# Fitting an antibody to a PqqD family chaperone

The target is a PqqD family chaperone from Pseudonocardiaceae, a small protein involved in lasso peptide biosynthesis. The binding site spans a set of strands bearing valine, leucine and tyrosine side chains, along with the polar loops beside them.

Target sequence: MRLREDVSAVETDGGGVVLDGRAGTYWQLNNSGWLALNAVLQSGQDVAAATLVARYSVAYDKAIADVRSLIDRLFEAELVLR

The binder is a 223-residue antibody Fv with heavy (VH) and light (VL) chains, each numbered sequentially.

Starting design: VH: EVQLVESGGGLVQPGGSLRLSCAASGFTFSSYVMHWVRQAPGKGLEWVGWILSSGSSSDYADSVKGRFTISADTSKNTAYLQMNSLRAEDTAVYYCARQNNAFGYWGQGTLVTVSS VL: DIQMTQSPSSLSASVGDRVTITCRASQDIDKYLAWYQQKPGKAPKLLIYSATSLESGVPSRFSGSGSGTDFTLTISSLQPEDFATYYCQQNHNISGTFGQGTKVEIK

Here is the predicted structure of the unmutated complex.
Amino acid sequence: MRLREDVSAVETDGGGVVLDGRAGTYWQLNNSGWLALNAVLQSGQDVAAATLVARYSVAYDKAIADVRSLIDRLFEAELVLR
Amino acid sequence: EVQLVESGGGLVQPGGSLRLSCAASGFTFSSYVMHWVRQAPGKGLEWVGWILSSGSSSDYADSVKGRFTISADTSKNTAYLQMNSLRAEDTAVYYCARQNNAFGYWGQGTLVTVSS
Amino acid sequence: DIQMTQSPSSLSASVGDRVTITCRASQDIDKYLAWYQQKPGKAPKLLIYSATSLESGVPSRFSGSGSGTDFTLTISSLQPEDFATYYCQQNHNISGTFGQGTKVEIK
Repeated sequence: MRLREDVSAVETDGGGVVLDGRAGTYWQLNNSGWLALNAVLQSGQDVAAATLVARYSVAYDKAIADVRSLIDRLFEAELVLR
Repeated sequence: EVQLVESGGGLVQPGGSLRLSCAASGFTFSSYVMHWVRQAPGKGLEWVGWILSSGSSSDYADSVKGRFTISADTSKNTAYLQMNSLRAEDTAVYYCARQNNAFGYWGQGTLVTVSS
Repeated sequence: DIQMTQSPSSLSASVGDRVTITCRASQDIDKYLAWYQQKPGKAPKLLIYSATSLESGVPSRFSGSGSGTDFTLTISSLQPEDFATYYCQQNHNISGTFGQGTKVEIK
């Protein structure tokens, strides 16, 4: 999975922003969403879930569900490509 | 059609304050990155800063950090530039712009003159 | 802040000439480079975004090239309406630093 060409991701103090350059709209992520996004882009959803478990001490089942939800929203918004 | 209209420019003394407005129309204001750009008379363009239209995050050029604050009011479809501790070198036409890939939409600008 | 340096600061050209303007970033900005045209008393007009992509409604005689730190705007055959000042801009990480501008004047 990778960002669409016209999409950029920028870290902020409270997490991050994903800017859709084609539409001009942005999507804001909190700290955990930002961490999960970068882990998914670099290493995939299982690594992202493991990272959330390690950082936030949450159950793996919740972490993987949250990561899958994030991925689904990114595809729905047309921000990412396979 | 997207329109941006700056207002609030005028004459102000050094050390003074002024607030500019950028009224937006033709799009849903909430979810766009808004920018301020200035141009001193006879000089080039200088980026001032950006804000998320929600108001939740912003950043500034080093030349204005600590003196200028950008804010947004989504209920009024308006971004603001609060300028404090004004100096003669802040004299410029101030533009607001909306970002897509780059700055595709600009206002016509408002003139700020900082002079004794 | 990323610094953007344009070259030349000004140039004189005739209608029909091929014009090139260069822009250098102080650090790698990938493809996040835009070109603008500005005429006196007017707001800037976007020509090129993402280094090479032509904005809608901009004539095809305008083209952009480059990536990383070195970028070029080319006007293949200068027209009377192209006499203006041109600016490059990085918008890497949403910031929007501009070059100092290049004035294109009639020879």

Every structure and every effect on binding here is a computational prediction, with nothing measured.

At the start, VH gathers around target Tyr26 and reaches the loop containing target Gly21 and Arg22, while VL meets target Glu5, Ser8 and Val10. Each candidate is made from the running best and compared with it.

## The target's loops and strand backbone

The first candidate changes VH serine 31 to isoleucine and VH asparagine 101 to glycine, and the prediction is strongly unfavorable. Originally, VH Ser31 pairs its backbone with that of target Tyr26, while VH Asn101 rests against target Asp6 and Gly21, hydrogen bonding to the Gly21 backbone through both its side chain and its main chain.

The variant cannot be placed reliably on the target. Losing the asparagine amide is a plausible cause, although the isoleucine may contribute.

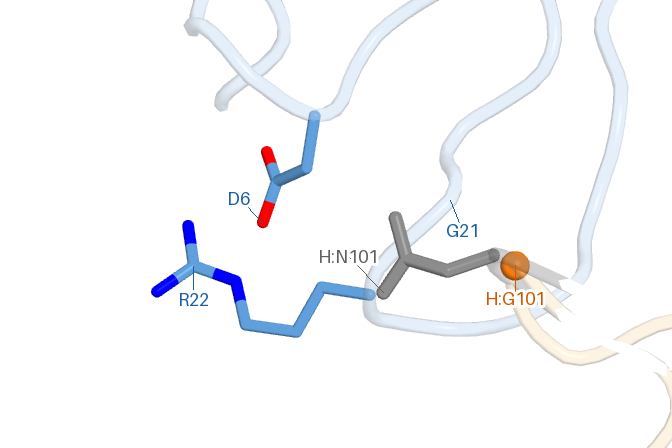
VH asparagine 101 to glycine, with the old side chain in gray, the new residue in orange, and target Asp6, Gly21 and Arg22 in blue. Only one of the repeated predictions is pictured each time, with dashes for its possible hydrogen bonds; some don't hold up in repeat predictions, and the text doesn't count them.

Changing VH serine 56 to histidine and VH asparagine 101 to histidine is predicted to destabilize the complex greatly. VH Ser56 starts with a hydrogen bond to target Gln28, and no dependable arrangement emerges after the mutations. Histidine can form hydrogen bonds too, but its ring may not match the geometry of the smaller groups it replaces.

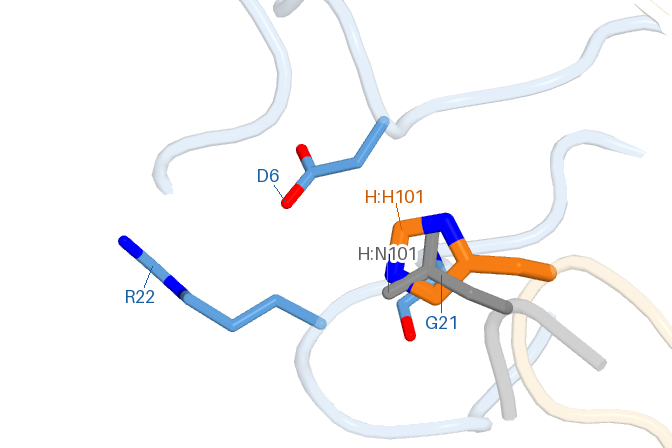
VH asparagine 101 to histidine, beside target Asp6, Gly21 and Arg22.

With VL lysine 31 to arginine, the variant is expected to bind less strongly than the running best, still the starting design. The lysine makes a salt bridge with target Glu5 and a hydrogen bond to its backbone. Arginine keeps the charge, yet the binding geometry becomes uncertain, suggesting that side-chain shape also matters here.

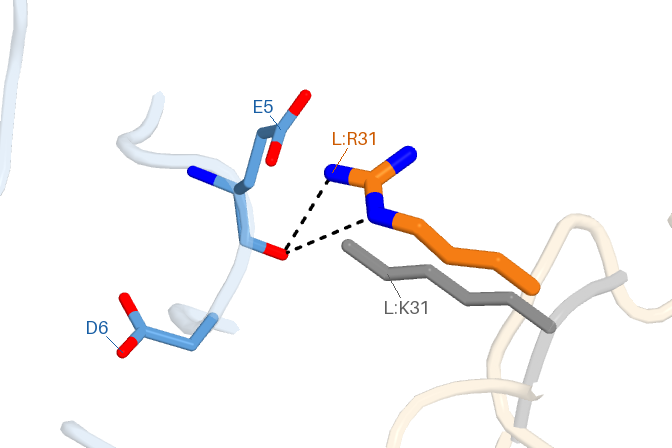
VL lysine 31 to arginine, beside target Glu5 and Asp6.

## Around target Tyr26

For VH tyrosine 32 to histidine together with VH serine 54 to glutamate, the prediction is favorable. VH Tyr32 lies against target Gly24 and Thr25, whereas the histidine sits against Gly24 and adds a hydrogen bond to its backbone. VH Glu54 gives up the serine's side-chain hydrogen bond to target Tyr26 but keeps the one from its main chain.

Neither mutation can be credited separately. Both are carried forward in the new running best.

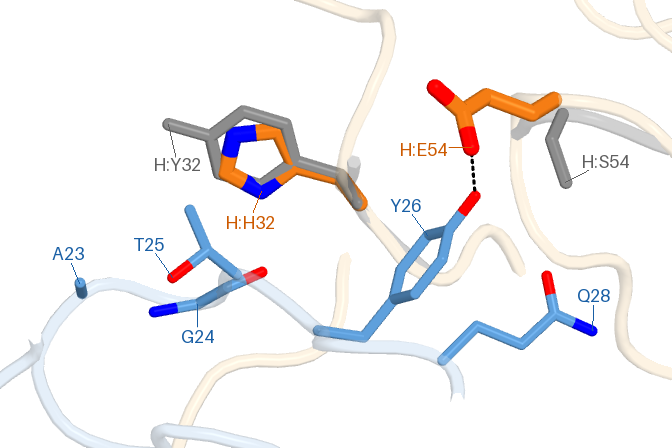
VH tyrosine 32 to histidine and serine 54 to glutamate, with target Ala23, Gly24, Thr25, Tyr26 and Gln28.

The computed outcome of VH glutamate 54 to threonine with VH arginine 98 to serine is a much less stable complex. Beforehand, VH Glu54 bonds to target Tyr26 through its backbone and VH Arg98 only grazes target Ala23. Afterward, there is no trustworthy placement. An arginine at the base of the third heavy-chain loop often supports that loop's shape, so the damage could be indirect.

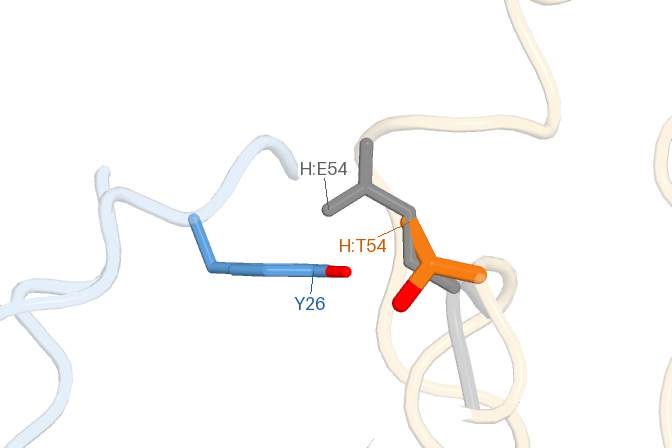
VH glutamate 54 to threonine, overlaid on the earlier design's pose near target Tyr26.

A variant combining VH glutamate 54 to leucine and VL tyrosine 49 to glycine is predicted to bind far less strongly than the running best. VL Tyr49 is a framework residue that just brushes target Asp6, but removing its ring may deprive nearby loops of support. The modelled complex is too uncertain to show whether VH Leu54 keeps the backbone bond to target Tyr26.

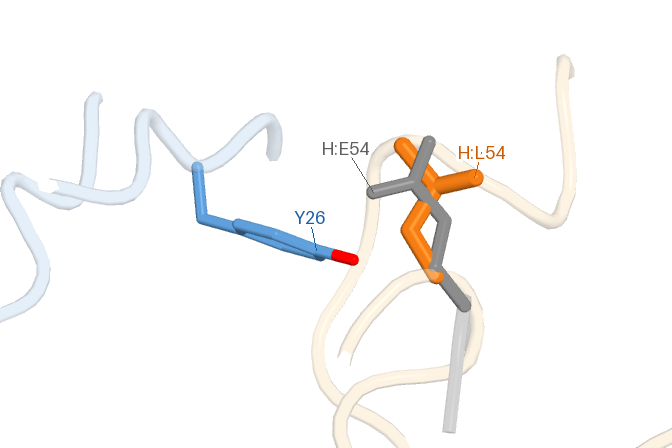
VH glutamate 54 to leucine, superimposed on the earlier design's pose near target Tyr26.

## Target Asp6, Gly21 and the rim

Reverting VH histidine 32 to tyrosine while changing VH asparagine 101 to glycine is computed to be highly unfavorable. The mutations remove the side chains that bond to the backbones of target Gly24 and Gly21, and the antibody finds no convincing position. Both candidates with VH Gly101 fare badly, which casts suspicion on it without isolating it.

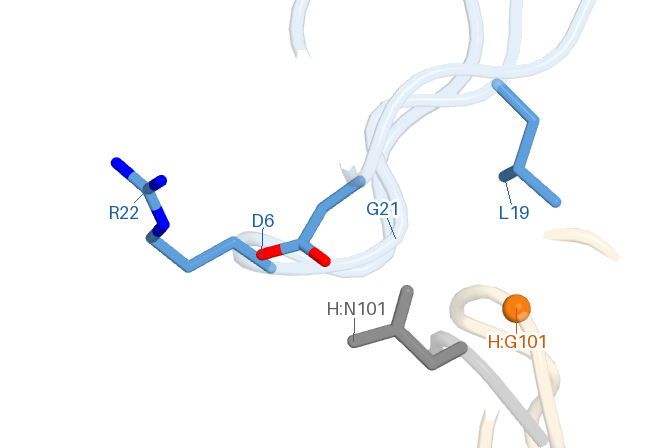
VH asparagine 101 to glycine, laid onto the earlier design's pose with target Asp6, Leu19, Gly21 and Arg22.

Together, VL tyrosine 32 to lysine and VL tyrosine 49 to arginine destabilize the modelled complex. VL Lys32 replaces the ring's packing against target Ser8 with a hydrogen bond. VL Arg49 makes no lasting contact, even though the tyrosine it replaces lies near the negatively charged target Asp6.

Elsewhere, VL Ile94 gains contact with target Val17, but VH Asn101 loses its packing against target Asp6 and its side-chain bond to target Gly21. VL Lys31 also lets go of the target Glu5 backbone. These losses may outweigh the gains.

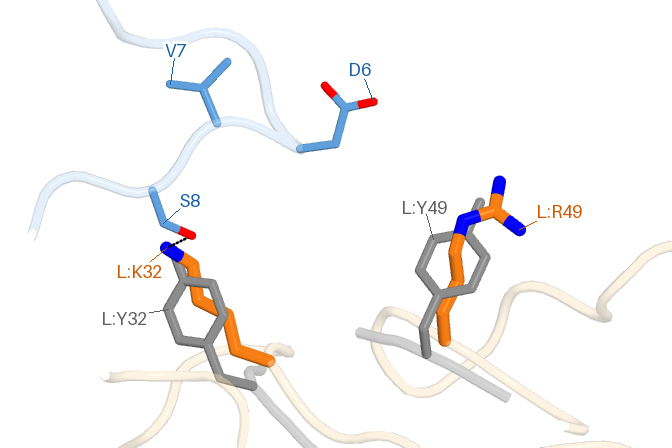
VL tyrosine 32 to lysine and tyrosine 49 to arginine, with target Asp6, Val7 and Ser8.

With VH serine 30 to glycine and VH serine 56 to lysine, predicted binding is weaker than for the running best. Neither serine holds a steady contact in that design. The glycine skims target Tyr26 and the lysine finds no regular partner, while VH Ser31 gains packing against target Tyr26 and VH Ser57 bonds to target Gln28. The contacts do not explain the decline.

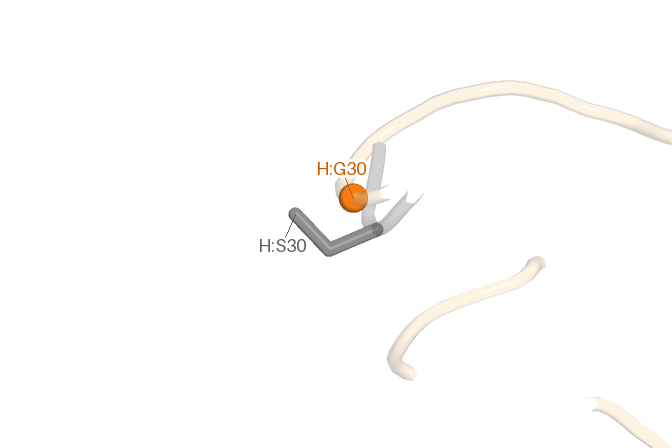
VH serine 30 to glycine, with no target residue close enough to be drawn.

## The hydrophobic patch and its neighboring loop

For VL isoleucine 94 to phenylalanine, the computed effect is favorable. Isoleucine packs only against target Val10, while the phenylalanine ring spans target Val10, Val17 and Leu19. VH Val33 loses its packing against target Tyr26, apparently an affordable cost.

Because this mutation comes alone, the gain belongs to it, probably because the larger ring shields more nonpolar surface from water. VL Phe94 joins VH His32 and Glu54 in the running best.

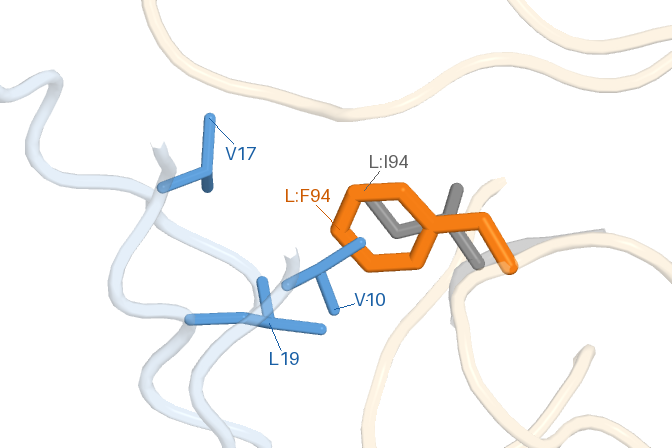
VL isoleucine 94 to phenylalanine, with target Val10, Val17 and Leu19.

Changing VH asparagine 101 to tyrosine while returning VL phenylalanine 94 to isoleucine is expected to destabilize the complex severely. The tyrosine keeps the main-chain pairing with target Gly21, bonds to target Asp6, and lies against Asp6, Gly21 and Arg22. It lacks the asparagine's side-chain bond to the Gly21 backbone, however.

Meanwhile, VL Ile94 reaches target Val10 and Val17 but misses Leu19, and VH Val33 regains target Tyr26. The added contacts seem a poor exchange for those lost, though the blame cannot be divided precisely.

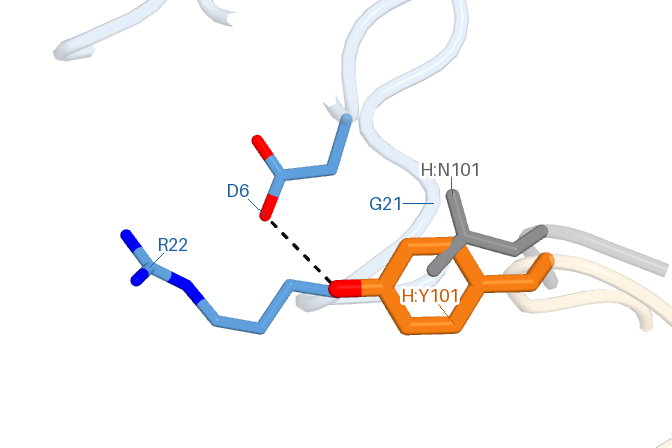
VH asparagine 101 to tyrosine, with target Asp6, Gly21 and Arg22.

## Across the strands, from target Tyr26 to Val10

The variant with VH serine 53 to isoleucine and VH glutamate 54 to leucine is modelled as binding less strongly than the running best. Locally, little changes: VH position 53 still brushes target Tyr26, and position 54 keeps its backbone bond.

Farther away, VH Ser31, His32 and Val33 gain contacts with target Thr25, Ala23 and Tyr26, respectively. However, VH His32 slips off target Thr25 and VL Phe94 off target Leu19, hinting that the bulkier residues alter how the whole antibody sits.

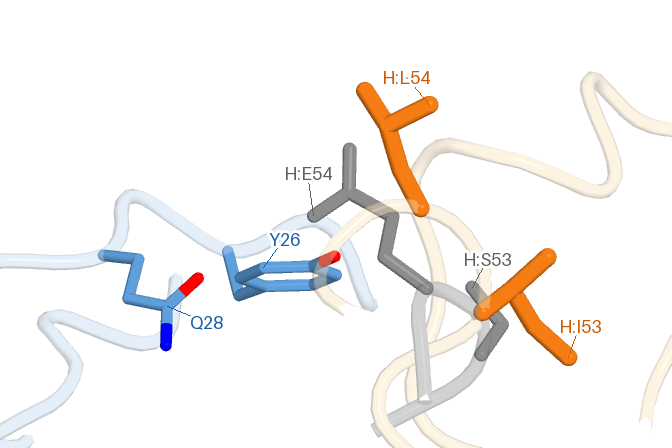
VH serine 53 to isoleucine and glutamate 54 to leucine, with target Tyr26 and Gln28.

Pairing VH serine 56 to threonine with VL phenylalanine 94 to tyrosine is predicted to be unfavorable. VH Ser56 bonds to target Gln28 in this running best, and threonine does the same. The tyrosine likewise covers target Val10, Val17 and Leu19, although VH His32 loses its packing against target Thr25. A hydroxyl may be costly to bury on the nonpolar patch, but such similar contacts leave the cause open.

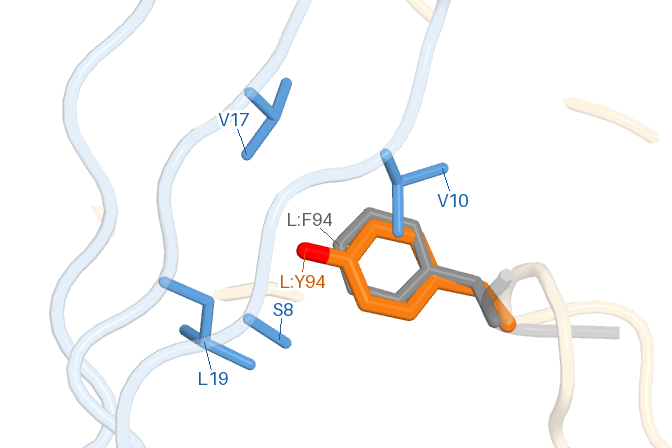
VL phenylalanine 94 to tyrosine, with target Ser8, Val10, Val17 and Leu19.

Changing VH histidine 32 to lysine leaves the predicted stability of the complex about the same. Histidine bonds to the target Gly24 backbone and rests against Gly24 and Thr25. Lysine stays against Gly24 and bonds to Thr25 instead, so one polar contact seems able to replace another. The running best keeps histidine.

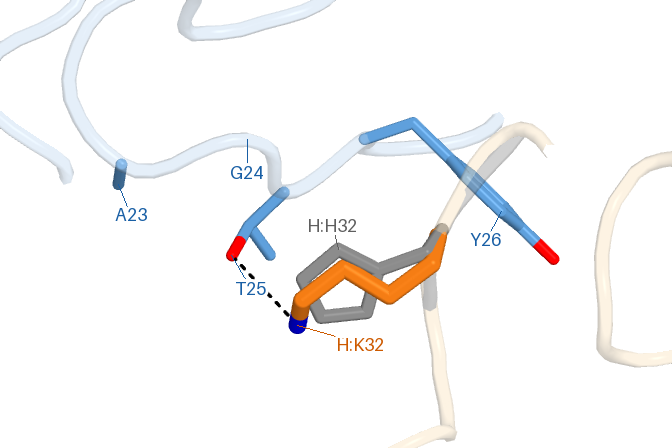
VH histidine 32 to lysine, with target Ala23, Gly24, Thr25 and Tyr26.

With VH serine 53 to phenylalanine and VH glutamate 54 to glycine, the variant is expected to bind less strongly than the running best. The backbone bond to target Tyr26 moves from VH position 54 to 53, leaving the glycine in only glancing contact. VH Val33 gains packing against target Tyr26 and VH Ser57 bonds to target Gln28, but VL Phe94 again loses target Leu19. Poorer coverage of the patch, or a more flexible loop, could be responsible.

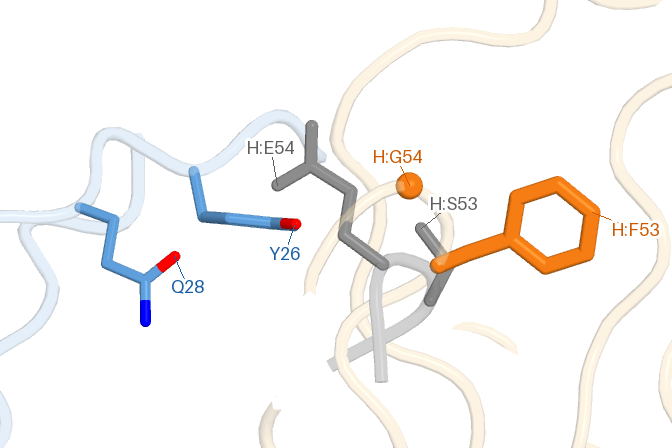
VH serine 53 to phenylalanine and glutamate 54 to glycine, with target Tyr26 and Gln28.

For VH valine 33 to threonine, the prediction is strongly unfavorable. Both residues only lightly touch target Leu19, Gly24 and Tyr26, so the contacts offer no explanation. Threonine has nearly the shape of valine, with a hydroxyl replacing a methyl, and that polar group may be left without a partner.

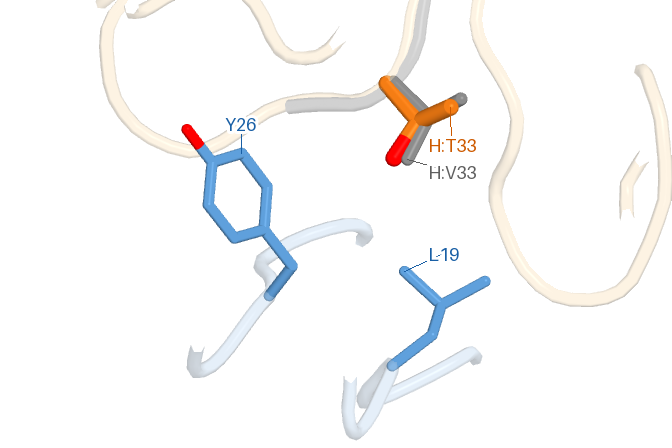
VH valine 33 to threonine, with target Leu19 and Tyr26.

## The whole interface

The best design overall carries VH tyrosine 32 to histidine, VH serine 54 to glutamate and VL isoleucine 94 to phenylalanine. Its predicted binding is far better than that of the starting design, and its interface is modelled with confidence.

Final design: VH: EVQLVESGGGLVQPGGSLRLSCAASGFTFSSHVMHWVRQAPGKGLEWVGWILSEGSSSDYADSVKGRFTISADTSKNTAYLQMNSLRAEDTAVYYCARQNNAFGYWGQGTLVTVSS VL: DIQMTQSPSSLSASVGDRVTITCRASQDIDKYLAWYQQKPGKAPKLLIYSATSLESGVPSRFSGSGSGTDFTLTISSLQPEDFATYYCQQNHNFSGTFGQGTKVEIK

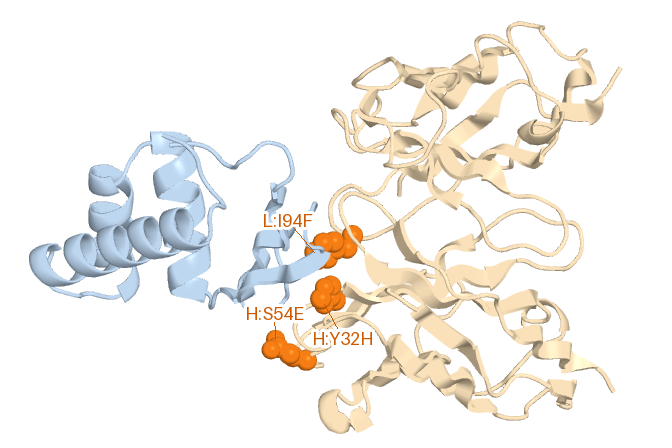
The final complex, with the target in pale blue, the binder in pale orange and the side chains that differ from the start as orange spheres.

On this target, the predictions favor nonpolar cover for the strands. Phenylalanine at VL 94 spans target Val10, Val17 and Leu19, complemented by VH Leu52 against target Val17 and Tyr26. VH Gln99 adds packing against target Leu19.

They also favor hydrogen bonds to the target's exposed backbone, from VH Asn101 to Gly21, VH Asn100 to Arg22 and the VH Ser31 main chain to Tyr26. At VH 32, either histidine or lysine can supply a polar contact near target Gly24 and Thr25. Around target Tyr26 and Gln28, the preferred combination is VH Glu54 with small serines at VH 53 and 56.

The predictions argue against threonine at VH 33, arginine at VL 31, and changes that draw VL Phe94 away from target Leu19. With the caveat that the evidence comes from paired mutations, they also discourage tyrosine at VL 94 and replacing VH Asn101, VH Arg98 or VL Tyr49. Even a residue with little direct contact may be worth keeping.